Antibody Fv design against a Pseudomonas DUF1652 domain-containing protein

The site on this DUF1652 domain-containing protein from Pseudomonas mixes hydrophobic side chains with hydroxyls, amides and charges across strands, loops and helices. A binder must cover the nonpolar surface without leaving polar groups buried and unpaired. All structures and outcomes here are computed, and none is measured.

Target sequence: MFSKPDIQRVLETAFLPSKCECVVAPNETFSVKLLHPESGDIQLYVTGLSLSEVDSSRSIARLVLSLREQRDLMGQMNLSMRRMA

Starting Fv: VH: EVQLVQSGAEVKKPGESLKISCKGSGYNFTLTHMGWVRQMPGKGLEWMGIIYRLSGSTRYSPSFQGQVTISADKSITTAYLQWSSLKASDTAMYYCARIFLVPNTIYWGQGTLVTVSS VL: DIVMTQTPLSSPVTLGQPASISCRSSQSLEDGFGVNLLSWLQQRPGQPPRLLIYDASNRASGVPDRFSGSGAGTDFTLKISRVEAEDVGVYYCMQHYSTVYTFGGGTKVEIK

This is the structural model for those sequences.
Amino acid sequence: MFSKPDIQRVLETAFLPSKCECVVAPNETFSVKLLHPESGDIQLYVTGLSLSEVDSSRSIARLVLSLREQRDLMGQMNLSMRRMA
Amino acid sequence: EVQLVQSGAEVKKPGESLKISCKGSGYNFTLTHMGWVRQMPGKGLEWMGIIYRLSGSTRYSPSFQGQVTISADKSITTAYLQWSSLKASDTAMYYCARIFLVPNTIYWGQGTLVTVSS
Amino acid sequence: DIVMTQTPLSSPVTLGQPASISCRSSQSLEDGFGVNLLSWLQQRPGQPPRLLIYDASNRASGVPDRFSGSGAGTDFTLKISRVEAEDVGVYYCMQHYSTVYTFGGGTKVEIK
């Protein structure tokens, strides 16, 4: 089982140069915010992720791939603009 | 458009097995979960359990642990709720819910009425 | 399990008048970003539930602005500023702070 700082560190590193903010809640959930490195615009914001389902380097890698896919899809659909408004 | 279509109403006898389904369509986001909710006649909503699309893992509410099985196909676009031996107290409406983490929302199936009587 | 307590159980309202529904949780629903993981659902007679409010105060897409959510920590409120005939139904709060979700007992809104 990964510690909360380990998960935060992996996610923050995985999304450079984008800024990744990650907060871990005491109840085994966490939230992730990806920000454009220059403008600060929110590229992706996800709440309610389960720590109990992301507890290995393999499952964290799966999460990273899923977050990248969602960011790309939202960029294509221009959904990030709707969420910022 | 996101749609969740559940399998049709069931009339069963105590002791019989049953597997009902909920098929999702109209989305391609991977950060979703599929949940099941029971509503007994004239009663409120009860969360039964969830299957996570990311890991395929399940998590049950304590009162349903060991009472039902939640499963899904490989793509986790169709979820299933299954009883090995139905009881009359299983008579209820069963809803599936697709919980999206991005965008943050919930979509609901139309419900499957299960009636268990001798 | 996180216990969710709703009041009132029934809310008969004159058309055009406001309604207010309270939800209390047995523990704080606030995550590490300060977001309260509490949703409000509407179930019209004979229909499946519908998401109204997510994260305590954000209206879901297509939900009229007469619906508003507020509160934090353990105390939450859903308000309908002017009740319309289509608002008849049962309203539930739901927490997703825990990986085992729970609902409040429901509040029936009806026109008197």

Binder residues are marked HC (heavy chain) or LC (light chain), and unmarked residues belong to the target. Numbering is sequential along each chain.

At the start, LC Phe33 lies across the target's strands, against residues including Val23, Lys33 and Tyr45. HC Leu101 and HC Val102 meet Val46, while HC Leu31 and HC Leu54 rest on a helix.

1. The variant with HC His33 to Arg, HC Tyr52 to Lys and LC Tyr97 to Trp shows no predicted gain or loss. Where histidine has no steady partner, arginine forms a salt bridge with Glu53 and a hydrogen bond to the Gly48 backbone. Lysine keeps Glu53 but loses Ser50, and tryptophan adds Pro26 to the Asn27 contact. The starting Fv remains the working design.

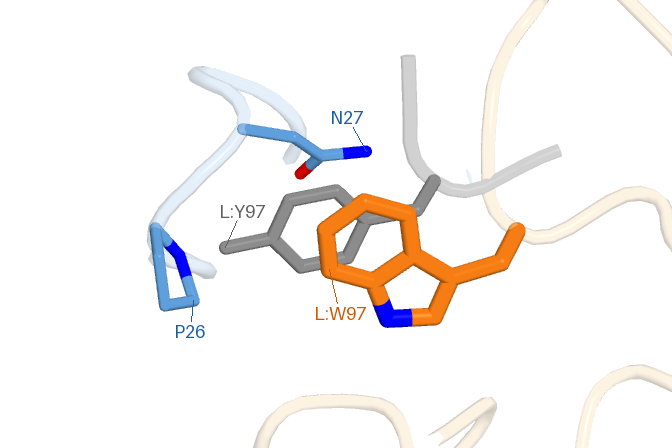
LC Tyr97 to Trp beside Pro26 and Asn27, with the old side chain gray, the new one orange and target residues blue. In every panel, a dashed line is a polar contact in that particular model; the description keeps to bonds found in a majority of the models.

2. LC Val35 to Ile, LC Tyr97 to Leu and LC Ser98 to Leu leave the predicted hold on the target about as it was. Isoleucine sits more fully against Tyr45. The tyrosine's contacts with Asn27 disappear, but LC Leu98 now leans on that residue, perhaps compensating.

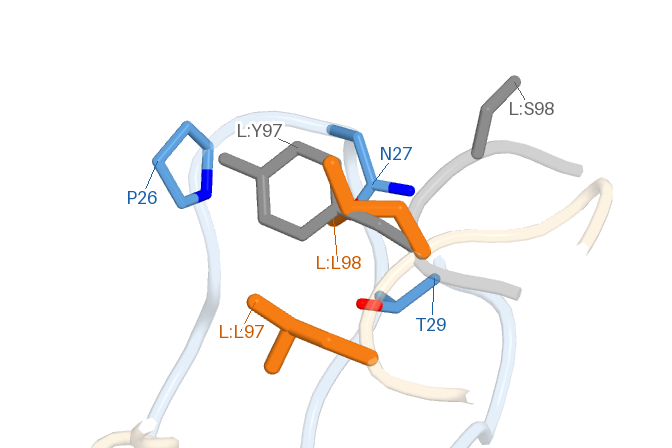
LC Tyr97 to Leu and LC Ser98 to Leu near Pro26, Asn27 and Thr29.

3. Once LC Val35 to Thr and LC Tyr97 to Trp are in the sequence, expected affinity is essentially unchanged. Valine only grazes Tyr45, whereas threonine hydrogen-bonds to it, as LC Asp31 now does too. Tryptophan again reaches Pro26 without evident benefit.

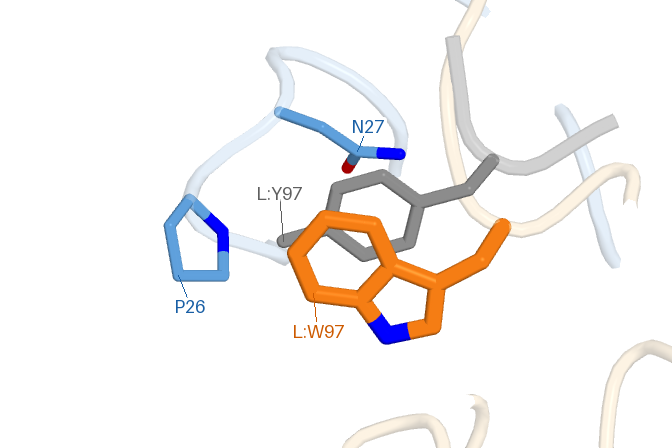
LC Tyr97 to Trp with Pro26 and Asn27.

4. With HC Tyr52 to Phe, HC Leu101 to Gly and HC Asn104 to Tyr under evaluation, the result is a far looser predicted binder. The variant cannot be placed reliably, so its contacts are unknown. Glycine removes the side chain covering Val46 and Leu49, a plausible cost that cannot be separated from the other mutations.

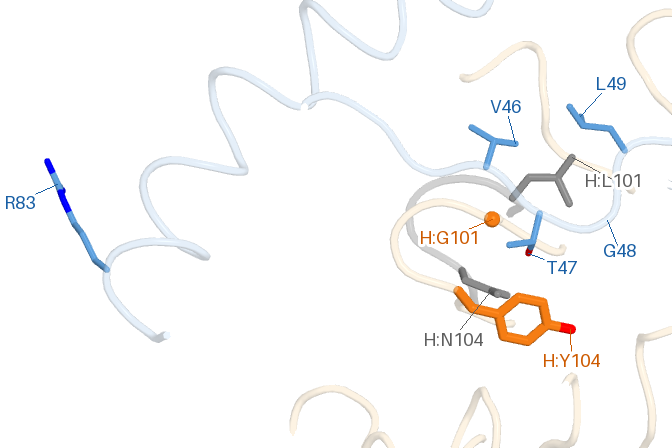
HC Leu101 to Gly and HC Asn104 to Tyr near Val46, Thr47 and Leu49.

5. In this model, HC His33 to Arg and HC Tyr52 to Lys appear to leave binding no better or worse. Arginine again engages Gly48 and Glu53, and lysine hydrogen-bonds to Ser50. HC Leu101 loses Leu49 and LC Phe33 loses Cys22, which may offset those polar gains.

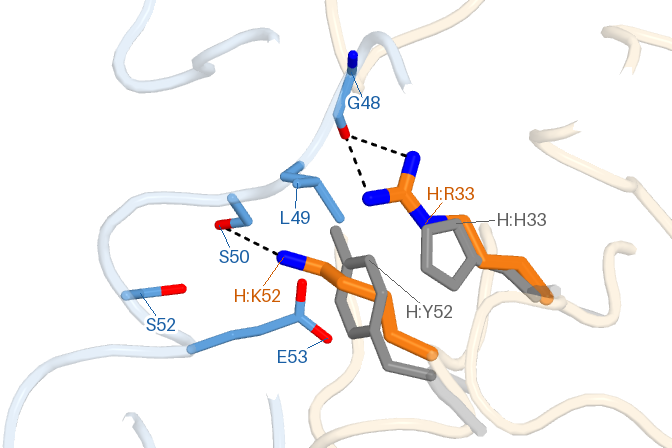
HC Tyr52 to Lys and HC His33 to Arg near Gly48, Ser50 and Glu53.

6. The variant with HC Tyr52 to Asn, HC Ser57 to Asp and LC Ser98 to Arg is dropped, with worse predicted binding. Its position on the target is uncertain. Losing the ring against Ser50 and Glu53, or adding an acid near that glutamate, could contribute.

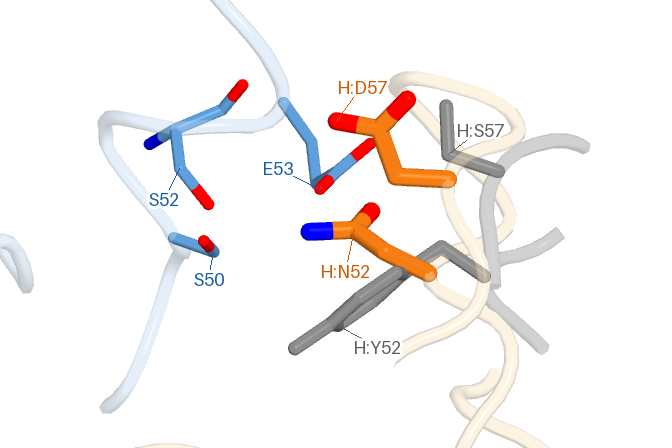
HC Tyr52 to Asn and HC Ser57 to Asp, laid onto the earlier design's pose, near Ser50, Ser52 and Glu53.

7. HC Thr30 to Ala, HC Asn104 to His and LC Gly32 to Arg leave the modelled hold far looser. No dependable complex emerges. Alanine cannot make threonine's hydrogen bond to Gln70, and arginine may be too large where glycine skims Val23.

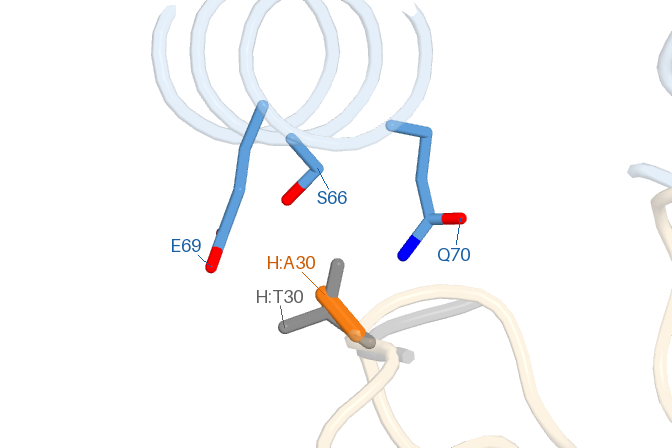
HC Thr30 to Ala beside Ser66, Glu69 and Gln70.

8. Once HC Thr30 to Val, HC Leu54 to Glu and LC Phe33 to Tyr are in place, predicted affinity is much lower. The binding geometry is unresolved, and each mutation has a possible cost. Valine lacks the hydroxyl for Gln70, glutamate brings charge to hydrophobic Leu63, and tyrosine adds a hydroxyl to a closely surrounded ring.

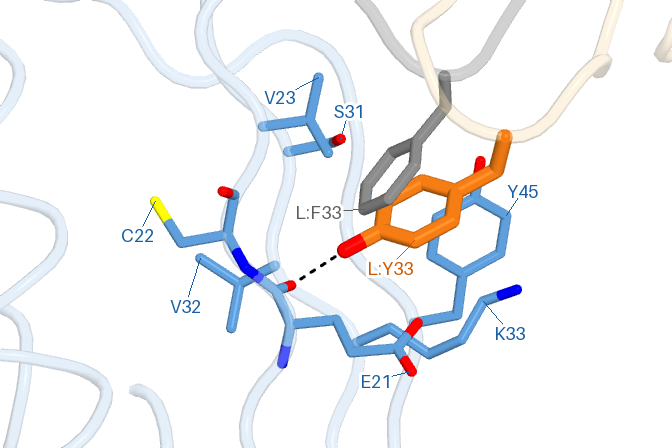
LC Phe33 to Tyr with Val23, Ser31, Lys33 and Tyr45.

9. Next are LC Gly32 to Ile, LC Tyr97 to His and LC Thr99 to Ile, which give a far looser predicted binder. No trustworthy placement is found. Variant 2 tolerates losing the tyrosine's Asn27 contacts, so suspicion falls more on replacing glycine, whose small size or flexibility the loop may need.

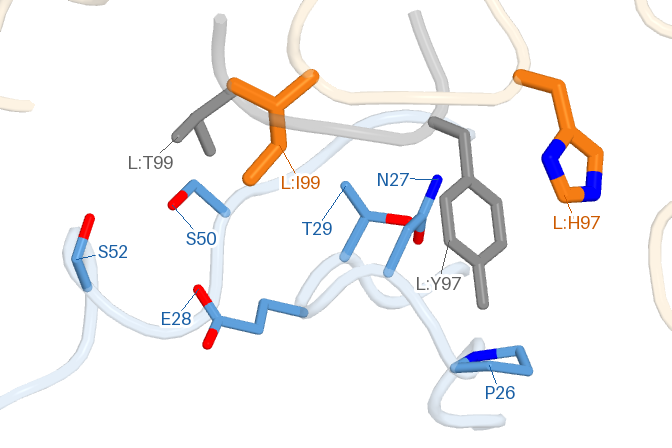
LC Tyr97 to His and LC Thr99 to Ile near Asn27, Thr29 and Ser50.

10. In this model, HC Tyr52 to Asp, HC Gly56 to Leu and LC Leu37 to Phe appear to worsen binding. Without a reliable complex, the reasons are conjecture: aspartate may repel Glu53, where tyrosine rests, and phenylalanine may crowd Thr47.

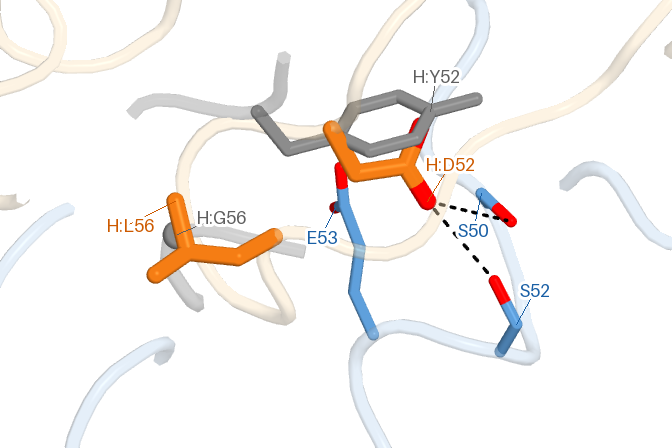
HC Tyr52 to Asp and HC Gly56 to Leu near Ser50, Ser52 and Glu53.

11. The variant with HC Thr32 to Ser, LC Asp31 to Asn and LC Val35 to Thr is a keeper, predicted to bind far better. LC Asn31 retains the hydrogen bond to Ser31 and adds one to Tyr45, which LC Thr35 also bonds. HC position 32 has no steady contact before or after, but neighbouring HC His33 gains a bond to the Gly48 backbone, and LC Thr99 settles against Thr29. Variant 3 makes both Tyr45 bonds without benefit, so removing the aspartate's charge or an indirect effect of serine may matter. All three mutations enter the working design.

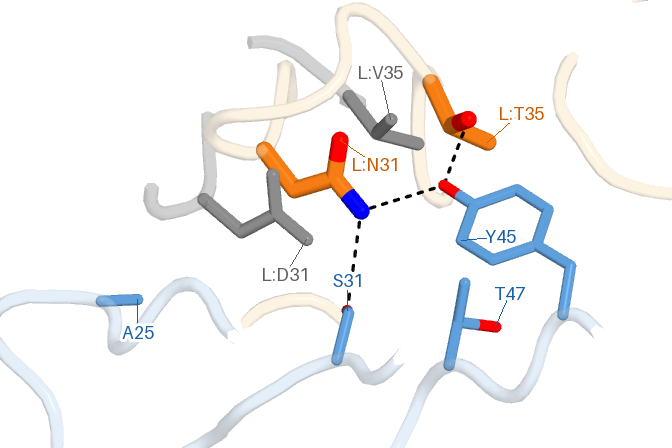
LC Asp31 to Asn and LC Val35 to Thr with Ser31 and Tyr45.

12. LC Asn31 to Pro, LC Phe33 to Tyr and LC Thr99 to Ile leave the predicted hold looser than the new working design's. Proline gives up the bonds to Ser31 and Tyr45, and isoleucine loses Thr29. The aromatic ring shifts from Glu21 and Lys33 toward Thr29 and Gly48. It finds new hydrogen bonds, but LC Thr35 and LC Leu37 lose their usual interactions, suggesting a displaced loop.

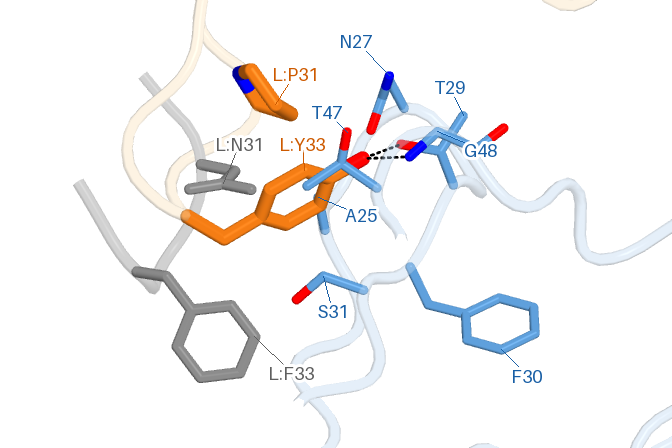
LC Phe33 to Tyr and LC Asn31 to Pro near Thr29, Ser31 and Gly48.

13. Once HC Val102 to Ile, LC Phe33 to Arg and LC Thr99 to Trp are introduced, expected affinity is far lower. No convincing bound arrangement results. Exchanging the ring on the strands for a flexible cation is a likely cost, though added bulk near Leu44 or Thr29 may contribute.

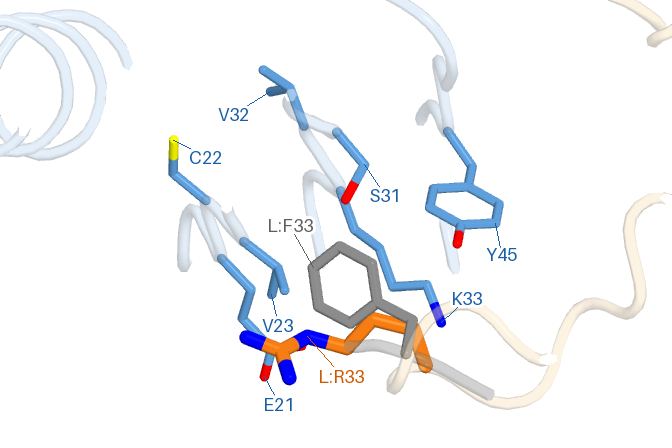
LC Phe33 to Arg with Glu21, Val23, Lys33 and Tyr45.

14. The mutations under review are HC His33 to Asn, LC Phe33 to Trp and LC Ser98 to Val, and predicted binding is much looser. Tryptophan covers the same residues as phenylalanine and valine meets Asn27, but asparagine forfeits histidine's bonds to Gly48 and Glu53. That loss is the most visible explanation, although tryptophan is not cleared.

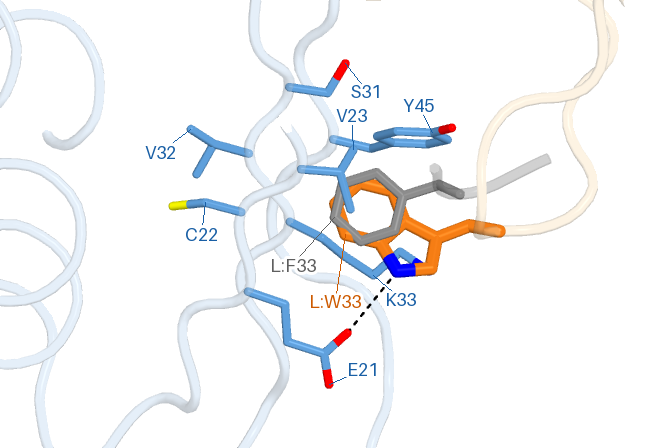
LC Phe33 to Trp with Val23, Ser31, Lys33 and Tyr45.

15. In this model, HC Ser57 to Asp and LC Leu37 to Ala appear to make binding far worse. Aspartate loses serine's hydrogen bond to the Ser52 backbone, and alanine no longer reaches Thr47. Bonds to Gly48 and Ser31 also go, and new ones to Glu53 and Thr47 apparently do not compensate.

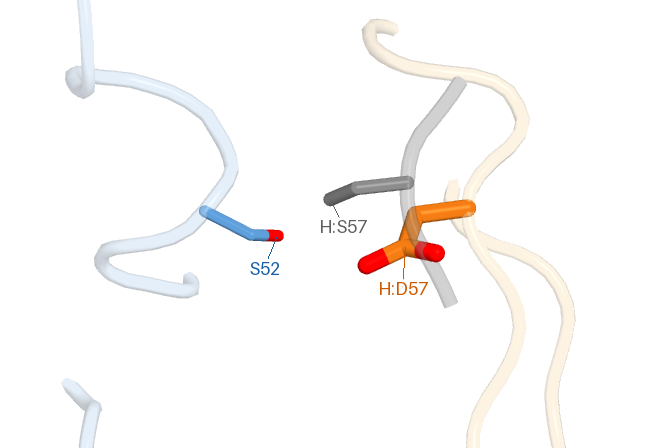
HC Ser57 to Asp beside Ser52.

16. The variant with HC Tyr52 to Lys and LC Thr99 to Pro brings neither gain nor loss in predicted binding. Lysine forms a salt bridge with Glu53, and proline keeps the Thr29 contact. HC His33 loses Gly48 and HC Leu101 loses Leu49, possibly cancelling any benefit. The working design stands.

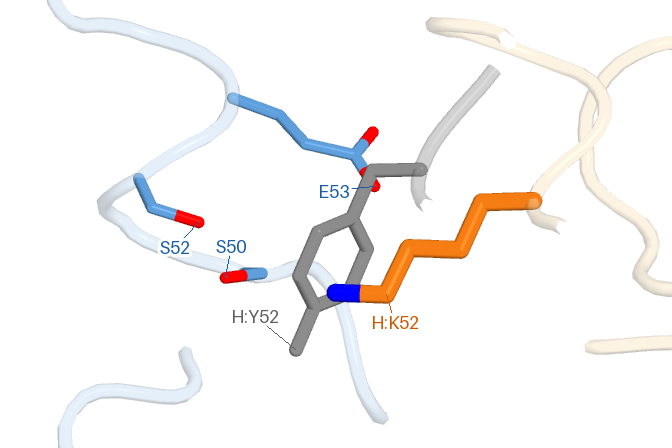
HC Tyr52 to Lys near Ser50, Ser52 and Glu53.

17. LC Thr35 to Met and LC Ser98 to Gln leave the computed hold looser. Methionine touches Tyr45 without threonine's hydrogen bond. Glutamine gains a bond to Asn27, but neighbouring binder residues lose interactions with Ser31 and Thr29, suggesting that the longer side chains disturb the polar network.

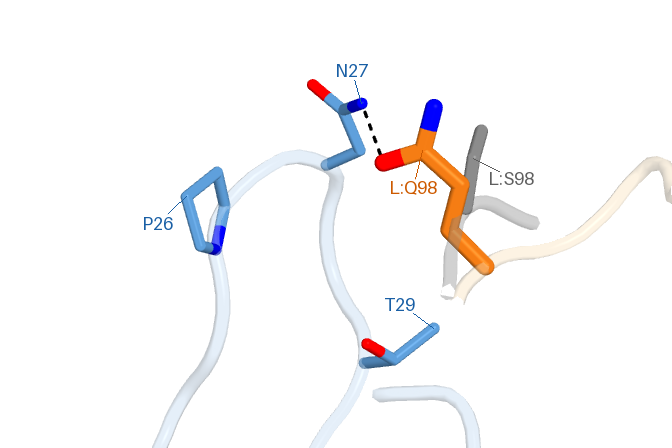
LC Ser98 to Gln near Pro26, Asn27 and Thr29.

18. Once HC His33 to Arg and HC Pro103 to Asn are in the sequence, predicted affinity is higher. Arginine keeps the Gly48 bond and turns the hydrogen bond with Glu53 into a salt bridge. Neither residue at HC position 103 contacts the target steadily, but Thr47 gains a backbone-to-backbone hydrogen bond with HC Leu101 and another bond from HC Asn104, while some packing on Val46 and Leu49 is lost. Removing proline may let the loop settle. Arginine brings no net gain in variants 1 and 5, so it cannot take sole credit. Both mutations are carried forward.

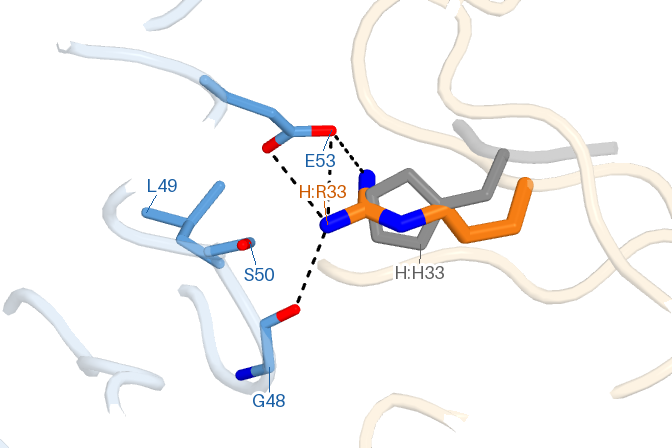
HC His33 to Arg near Gly48 and Glu53.

Variant 18 is the best design overall. It carries HC Thr32 to Ser, HC His33 to Arg, HC Pro103 to Asn, LC Asp31 to Asn and LC Val35 to Thr. It is predicted to bind far better than the start, with moderate confidence in the modelled interface.

Final Fv: VH: EVQLVQSGAEVKKPGESLKISCKGSGYNFTLSRMGWVRQMPGKGLEWMGIIYRLSGSTRYSPSFQGQVTISADKSITTAYLQWSSLKASDTAMYYCARIFLVNNTIYWGQGTLVTVSS VL: DIVMTQTPLSSPVTLGQPASISCRSSQSLENGFGTNLLSWLQQRPGQPPRLLIYDASNRASGVPDRFSGSGAGTDFTLKISRVEAEDVGVYYCMQHYSTVYTFGGGTKVEIK

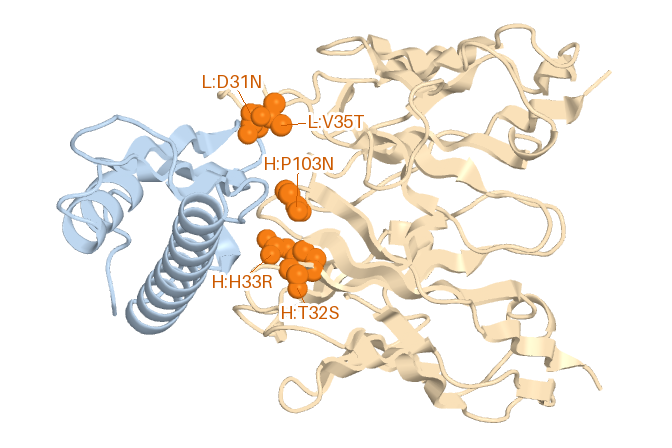
The final complex, with the target pale blue, the binder pale orange and side chains that differ from the start as orange spheres.

On the strands, the predictions favor an aromatic ring flanked by compact, neutral hydrogen-bonding groups: LC Phe33, with LC Asn31 and LC Thr35 serving Ser31 and Tyr45. Around Thr47 they favor packing from LC Leu37 and hydrogen bonds from HC Asn104 and the HC Leu101 backbone. HC position 33 suits a donor that reaches both Gly48 and Glu53, while HC Leu31 and HC Leu54 give the helix hydrophobic cover. Lysine at HC position 52 and tryptophan or leucine at LC position 97 appear tolerated, without net gain.

The predictions disfavor variants that put acids at HC positions 52, 54 or 57, enlarge LC Gly32, replace LC Phe33, remove the hydroxyl of HC Thr30, or shorten HC Leu101 or LC Leu37. Every mutation here comes with others, so each of these preferences remains an inference.